Student: The binder covers a patch of strands and adjoining loops on a restriction endonuclease domain-containing protein from an unclassified Parcubacteria group organism.

The target sequence is MSRRHDQYTIHLMRQGELRTETAAPGGQGMLMRRPSLDLWIHDRVAATVAAQAVGYAAYTNIGGHHSMCLTGSFREVSPDVVICDPESFLVDHVVEVEVEDTIQPDTAQRWLDIARAIQGRGVFWILVQPSAIASARQLCDAAGIAAHIGTWSINGDTITITWPVPLRAAPVRH

The starting minibinder is MSKELKRALRLFSEFRSEGYDFEEAKAKVREAVKELFPDPEEAERALREALEIIDGGGVVLVFNNPLRRQ

Backbone model:
């Protein structure tokens, strides 16, 4: 008998898009500044996700700070963002943020480890650049990873996160 | 999820965050549940369900502030 995990929904993610105002580091050297700009983008997107988790507890692993992990069946994992029930610390949503244009195969292994740690208890989201959606979906399909693919993008100082439309609204929870 | 089950899961996360290893934290939860829950049948059910969830994964362990107050 399969477990029931469809009772958890992040209400804000249901709307399909959240807007966040951010300030990028100075400079335009995307290729030459990839480590620091990529890190800044990664951490700002993760922080934005955590800030949108109204009604839940949210934790991030950003800025070199290891603030949480998620237990798994044989190893702990440390996703970018975990959203959980504040009363039980049981996972509700997990978000990984990918900033690279080309997603490497070992990244898919990390996604698989996270998906296994959730074991259908929560919802797994992967946020990529719009240009990487097809690659991310292909990797998830090939590895059998149940995750929703969303995007982040930058226009000037504004980071925009786009979530896929939720499949359903959360039922009234008792 | 029962209030007792939620509390048992939270205790596990809190013990793990205090530095007890996986098996030590489970033992601490077992002891705490016996003392904290007034109905022994509910306590035993909650403990059994919590240990099953704990062994299956999906529990968040928070660092740098191991005692989260409600």
């Amino acid at each position: 008998m399969s477990r029931r995990h469809d009772q958890y929904t992040i209400h804000l993610m249901r709307q399909g898009e959240l807007r966040t105002e951010t300030a990028a580091p100075g400079g335009q050297g995307m290729l030459m500044r990839r480590p620091s700009l990529d890190l800044w983008i990664h951490d700002r997107v993760a922080a934005t996700v955590a800030a949108q988790a109204v009604g839940y507890a949210a934790y991030t692993n950003i800025g070199g700070h290891h603030s949480m992990c998620l237990t798994g069946s044989f190893r702990e994992v440390s996703p970018d963002v975990v959203i959980c029930d504040p009363e039980s610390f049981l996972v509700d949503h997990v978000v990984e943020v990918e900033v690279e244009d080309t997603i490497q195969p070992d990244t898919a292994q990390r996604w698989l480890d996270i998906a296994r740690a959730i074991q259908g208890r929560g919802v797994f989201w992967i946020l990529v650049q719009p240009s990487a959606i097809a690659s991310a979906r292909q990797l998830c399909d090939a590895a059998g990873i149940a995750a929703h693919i969303g995007t982040w993008s930058i226009n000037g100082d504004t980071i925009t996160i786009t979530w896929p439309v939720p499949l359903r609204a959360a039922p009234v929870r008792h | 999820m029962s209030k007792e089950l939620k509390r048992a899961l939270r205790l596990f996360s809190e013990f793990r965050s205090e530095g007890y290893d996986f098996e030590e934290a489970k033992a601490k939860v077992r002891e705490a549940v016996k003392e904290l829950f007034p109905d022994p049948e509910e306590a035993e059910r909650a403990l059994r369900e919590a240990l099953e969830i704990i062994d299956g994964g999906g529990v968040v362990l928070v660092f740098n502030n191991p005692l989260r107050r409600q």

How do they meet?

Tutor: The binder's strand pairs with the target's backbone, while its first helix lies against the target loop around E87 to F89. Every structure and binding effect here is a model's plausible estimate rather than a measurement.

Student: Binder S13, in that helix, rests on target F89. What does S13A do?

Tutor: Predicted binding is essentially unchanged, so the starting design remains the current lead. Alanine still touches F89, suggesting the hydroxyl is dispensable.

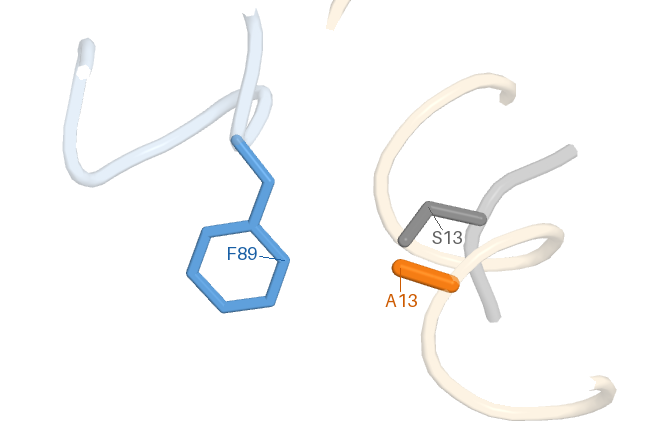
S13A beside target F89, with the old side chain gray, the new one orange and target residues blue. Each close-up shows one of several predicted models, with close polar atoms joined by dashes; the text follows the consensus of the predictions, so the two can differ.

Student: Binder K6 forms a salt bridge with target E87 and touches S88, while strand residue L61 contacts target C69 and T71. What about K6Y with L61Y?

Tutor: The pair is predicted to bind far worse, with no dependable placement. Lost charge or added bulk could be responsible.

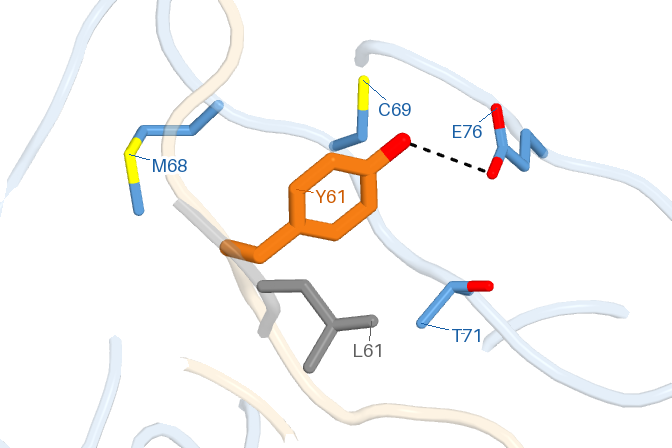
L61Y with target M68, C69, T71 and E76.

Student: L9, in the binder's first helix, leans on target S88. How does L9E fare?

Tutor: It is disfavored by the calculation, and the binder's position becomes uncertain. A carboxylate may suit this acidic loop poorly.

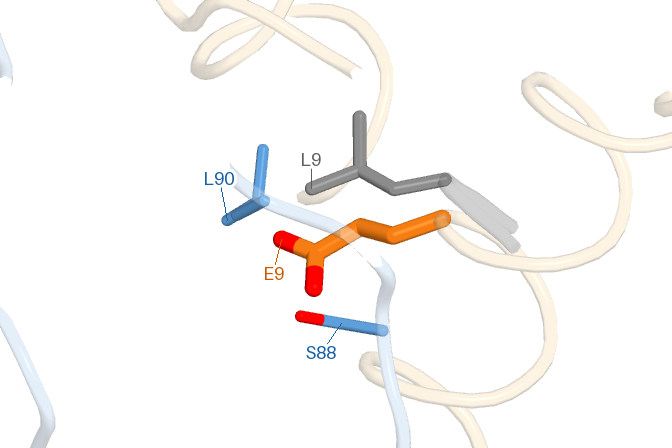
L9E with target S88 and L90.

Student: And S13D, at the serine touching target F89?

Tutor: Predicted binding is sharply reduced, and no clear arrangement emerges. Burying a negative charge against an aromatic ring is probably costly.

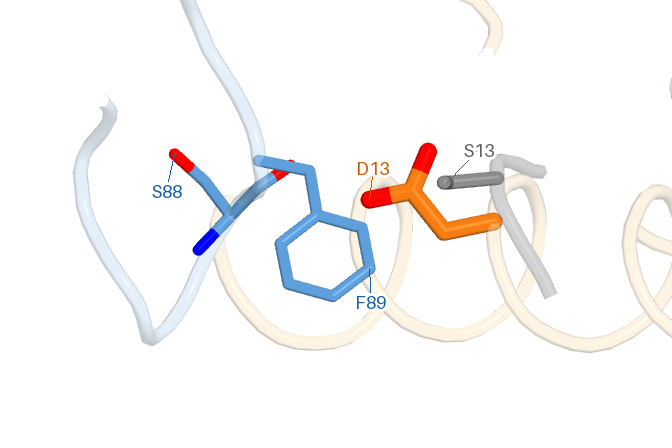
S13D overlaid on the earlier pose, with target S88 and F89.

Student: Binder loop residue G58 hydrogen-bonds through its backbone to target T71 and V91. What if G58D accompanies L9G, at the leucine on S88?

Tutor: Together they are predicted to be very damaging, leaving no reliable complex. Glycine may weaken the helix, or aspartate may crowd the loop; their effects cannot be separated.

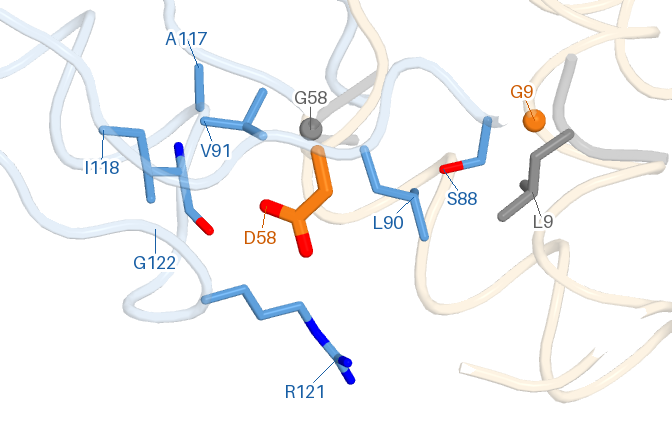
G58D and L9G with target S88, L90, V91, A117, I118, R121 and G122.

Student: What does L9F do at that same S88 contact?

Tutor: It is predicted to bind worse. The ring keeps S88 and reaches target L90, but binder G58 loses a hydrogen bond to T71. Extra bulk may nudge the binder out of place.

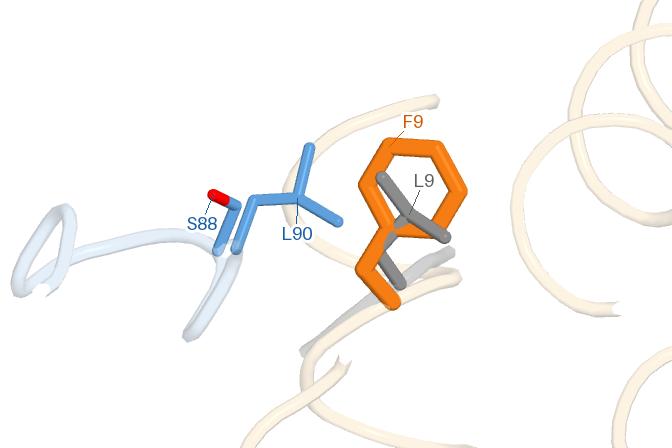
L9F with target S88 and L90.

Student: R10, also in the binder's first helix, only grazes target P86 to F89. What about R10D?

Tutor: The mutation is predicted to destabilize the complex severely, and the binder finds no settled position. Aspartate is plausibly repelled by nearby target D85 and E87.

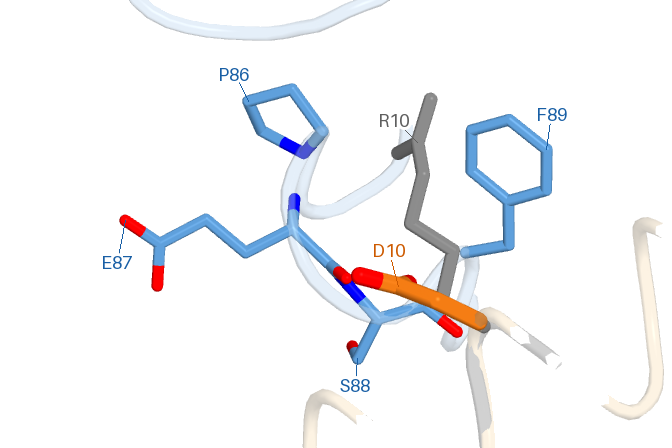
R10D overlaid on the earlier pose, with target P86 to F89.

Student: Binder V60 sits in the strand against target V82, C84, F89 and V91, pairing with F89's backbone. How does V60T do alongside S13T, at the helix's F89 contact?

Tutor: Predicted binding is improved, and this design becomes the current lead. T13 still touches F89, but the binder shifts. T60 now pairs with target T71, and V62 takes over pairing with C69, while G58 loses its hydrogen bonds. The strand appears to slide into a more suitable register, though neither mutation can be credited alone.

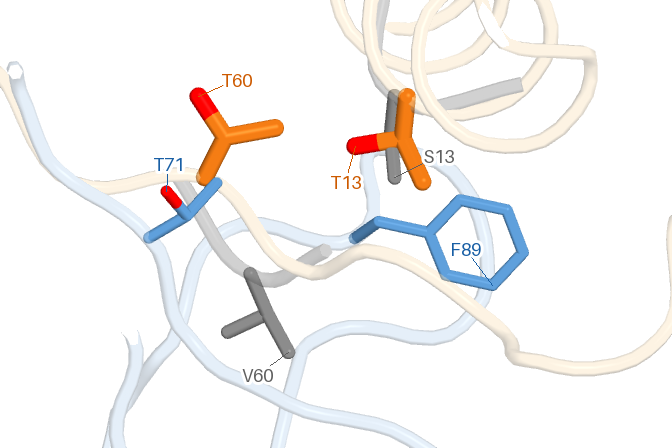
V60T and S13T, old and new binders overlaid, with target T71 and F89.

Student: Binder R10 now hydrogen-bonds to target P86's backbone and lies along E87 to F89. What does R10Q give?

Tutor: Predicted binding is reduced. Glutamine bonds to E87's backbone and touches target M1 and F89, but probably lacks the charge and reach this loop favors.

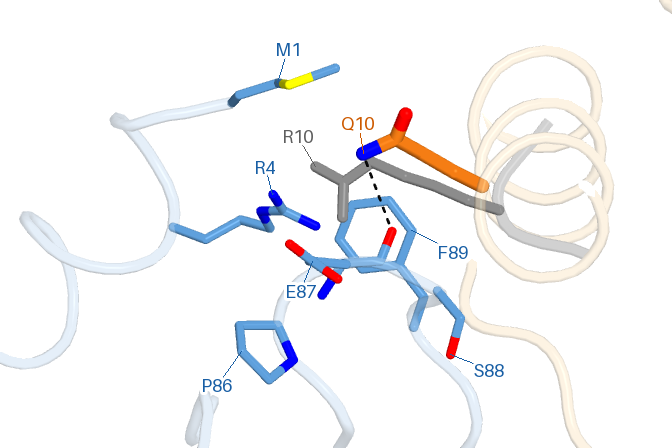
R10Q with target M1, R4 and P86 to F89.

Student: Binder T60 pairs with target T71 through its backbone. What about T60F?

Tutor: This is predicted to be advantageous and joins the current lead. The pairing survives, and the ring meets target L90, likely adding useful hydrophobic burial.

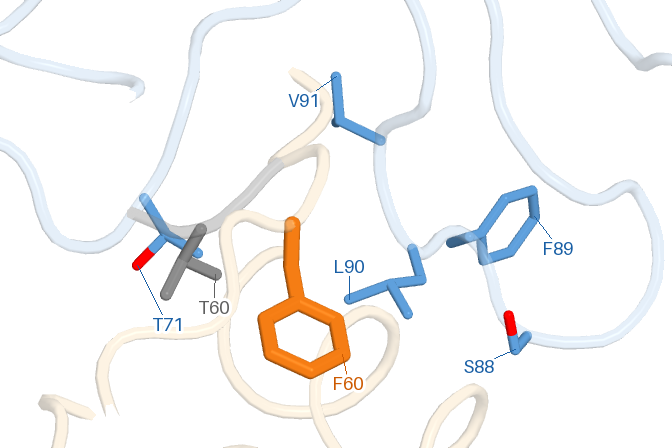
T60F with target T71 and S88 to V91.

Student: Further along the binder's strand, V62 pairs with target C69 and presses against both C69 and T71. And V62A?

Tutor: It is predicted to stabilize the complex and is carried forward. Alanine keeps the pairing and the T71 contact. Binder R16 gains contact with T71 and a salt bridge to target E76, and F60 reaches F89. The smaller side chain may let its neighbors settle closer.

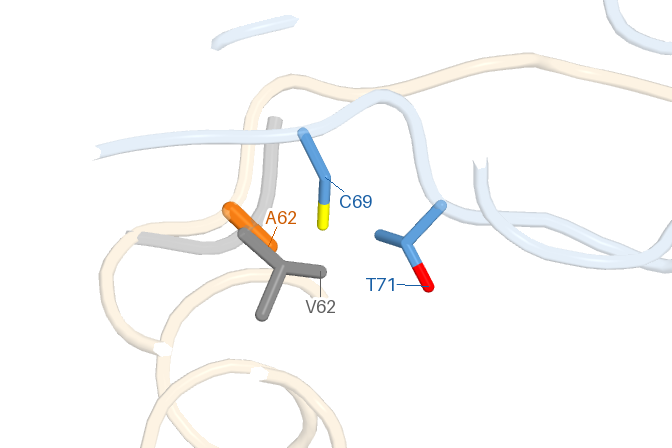
V62A with target C69 and T71.

Student: Binder T13 rests on target F89. How does T13A compare?

Tutor: The calculation favors it, so A13 enters the current lead. It still touches F89, so the contacts do not explain the gain. A small, nonpolar, helix-friendly residue may simply fit this pose better.

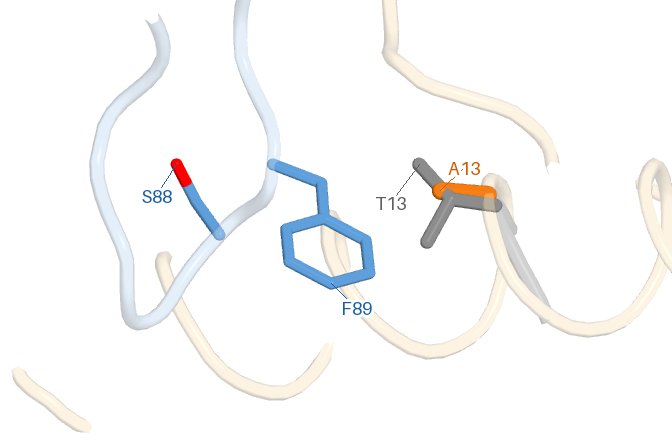
T13A with target S88 and F89.

Student: R69, in the binder's tail, has no consistent target contact. What about R69N?

Tutor: It is predicted to be tolerated, with little change, and the current lead keeps arginine. Asparagine makes no lasting contact either, which probably explains the indifference.

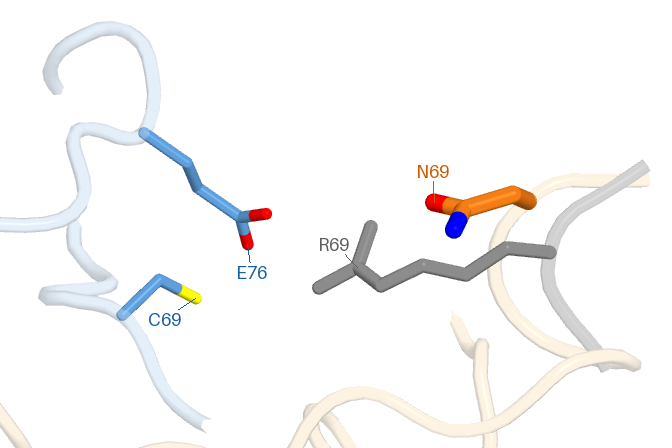
R69N with target C69 and E76.

Student: Binder A62 pairs with target C69 and touches T71. What happens with A62T?

Tutor: This design is predicted to bind worse. Threonine keeps those contacts, but the binder loses R16's salt bridge to E76, F60's contact with F89 and R10's hydrogen bond to E87. Like valine, threonine is branched and may prop the surfaces apart.

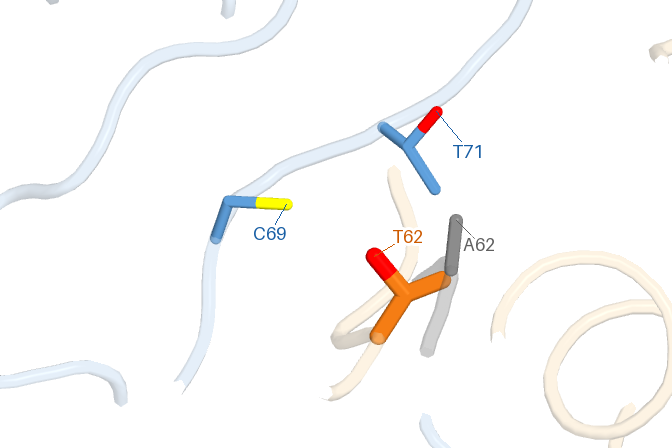
A62T with target C69 and T71.

Student: Binder R10 bonds to the backbone of target P86 and E87. N64, just beyond the strand, bonds to target H66 and S67 and touches M68. What about R10L with N64L?

Tutor: Predicted binding is greatly reduced, with no trustworthy pose. Leucine side chains cannot hydrogen-bond, which may matter at either position or both.

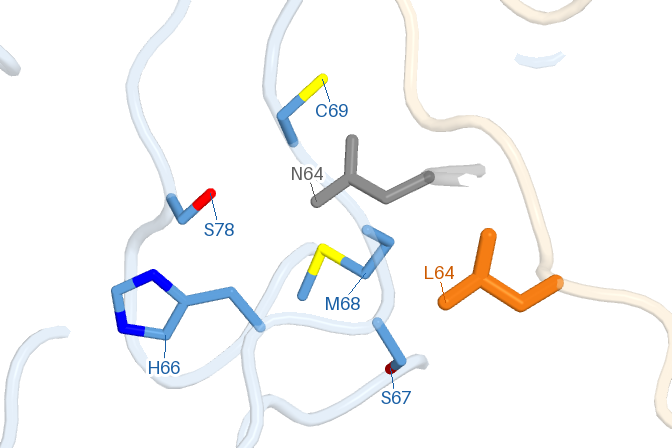
N64L overlaid on the earlier pose, with target H66 to C69 and S78.

Student: Binder K6 forms salt bridges with target D85 and E87, and F22, in the second helix, covers target G72 and S73. How do K6R and F22T fare together?

Tutor: The calculation disfavors them, so the current lead stands. Arginine keeps the D85 salt bridge but loses the one to E87, threonine only brushes G72, and F60 loses F89. Either mutation could account for the decline.

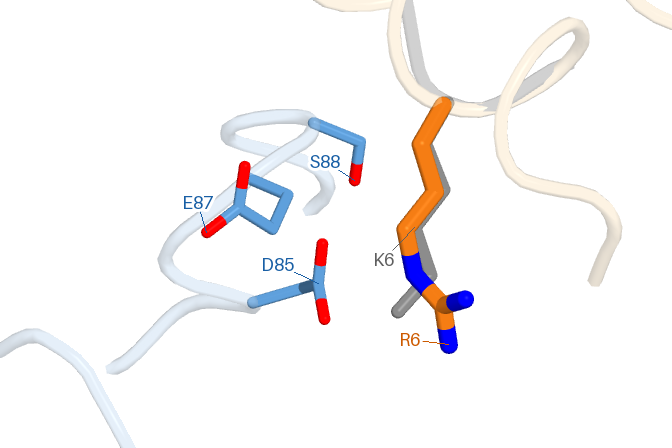
K6R with target D85, E87 and S88.

Student: Which design is best overall?

Tutor: The one carrying S13A, V60F and V62A relative to the start, which is predicted to bind far better than that design.

Its sequence is MSKELKRALRLFAEFRSEGYDFEEAKAKVREAVKELFPDPEEAERALREALEIIDGGGVFLAFNNPLRRQ

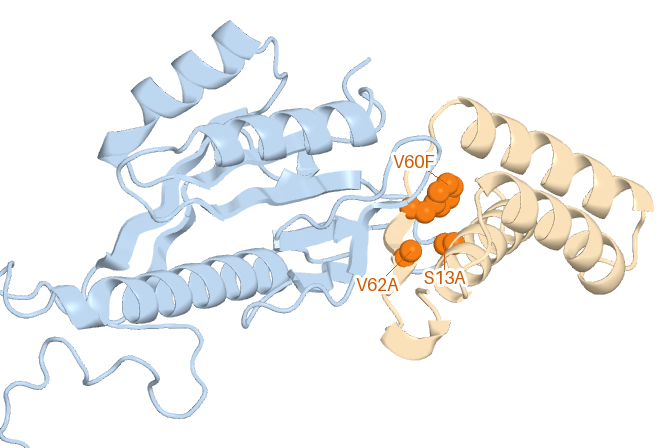
The final complex, with the target pale blue, the binder pale orange and changed side chains as orange spheres.

Student: So what does this target want from a binder?

Tutor: The predictions favor a binder segment running from V59 to N64 that pairs with target S67, C69, T71, F89 and V91. Hydrophobic V59, L61 and F63 cover a surface including target Y59, M68, L70, V82 and C84. Binder position 60 does best with an aromatic ring against F89 and L90, and position 62 with a small alanine beside T71.

On the first helix, they favor alanine at 13, leucine at 9 and arginine at 10, with K6 and R16 reaching the target's acidic residues. K6, F22 and N64 look worth keeping, though each is changed only alongside another mutation. The calculation discourages acidic side chains at binder positions 9, 10 and 13, an aromatic ring at 9, and branched side chains at 62.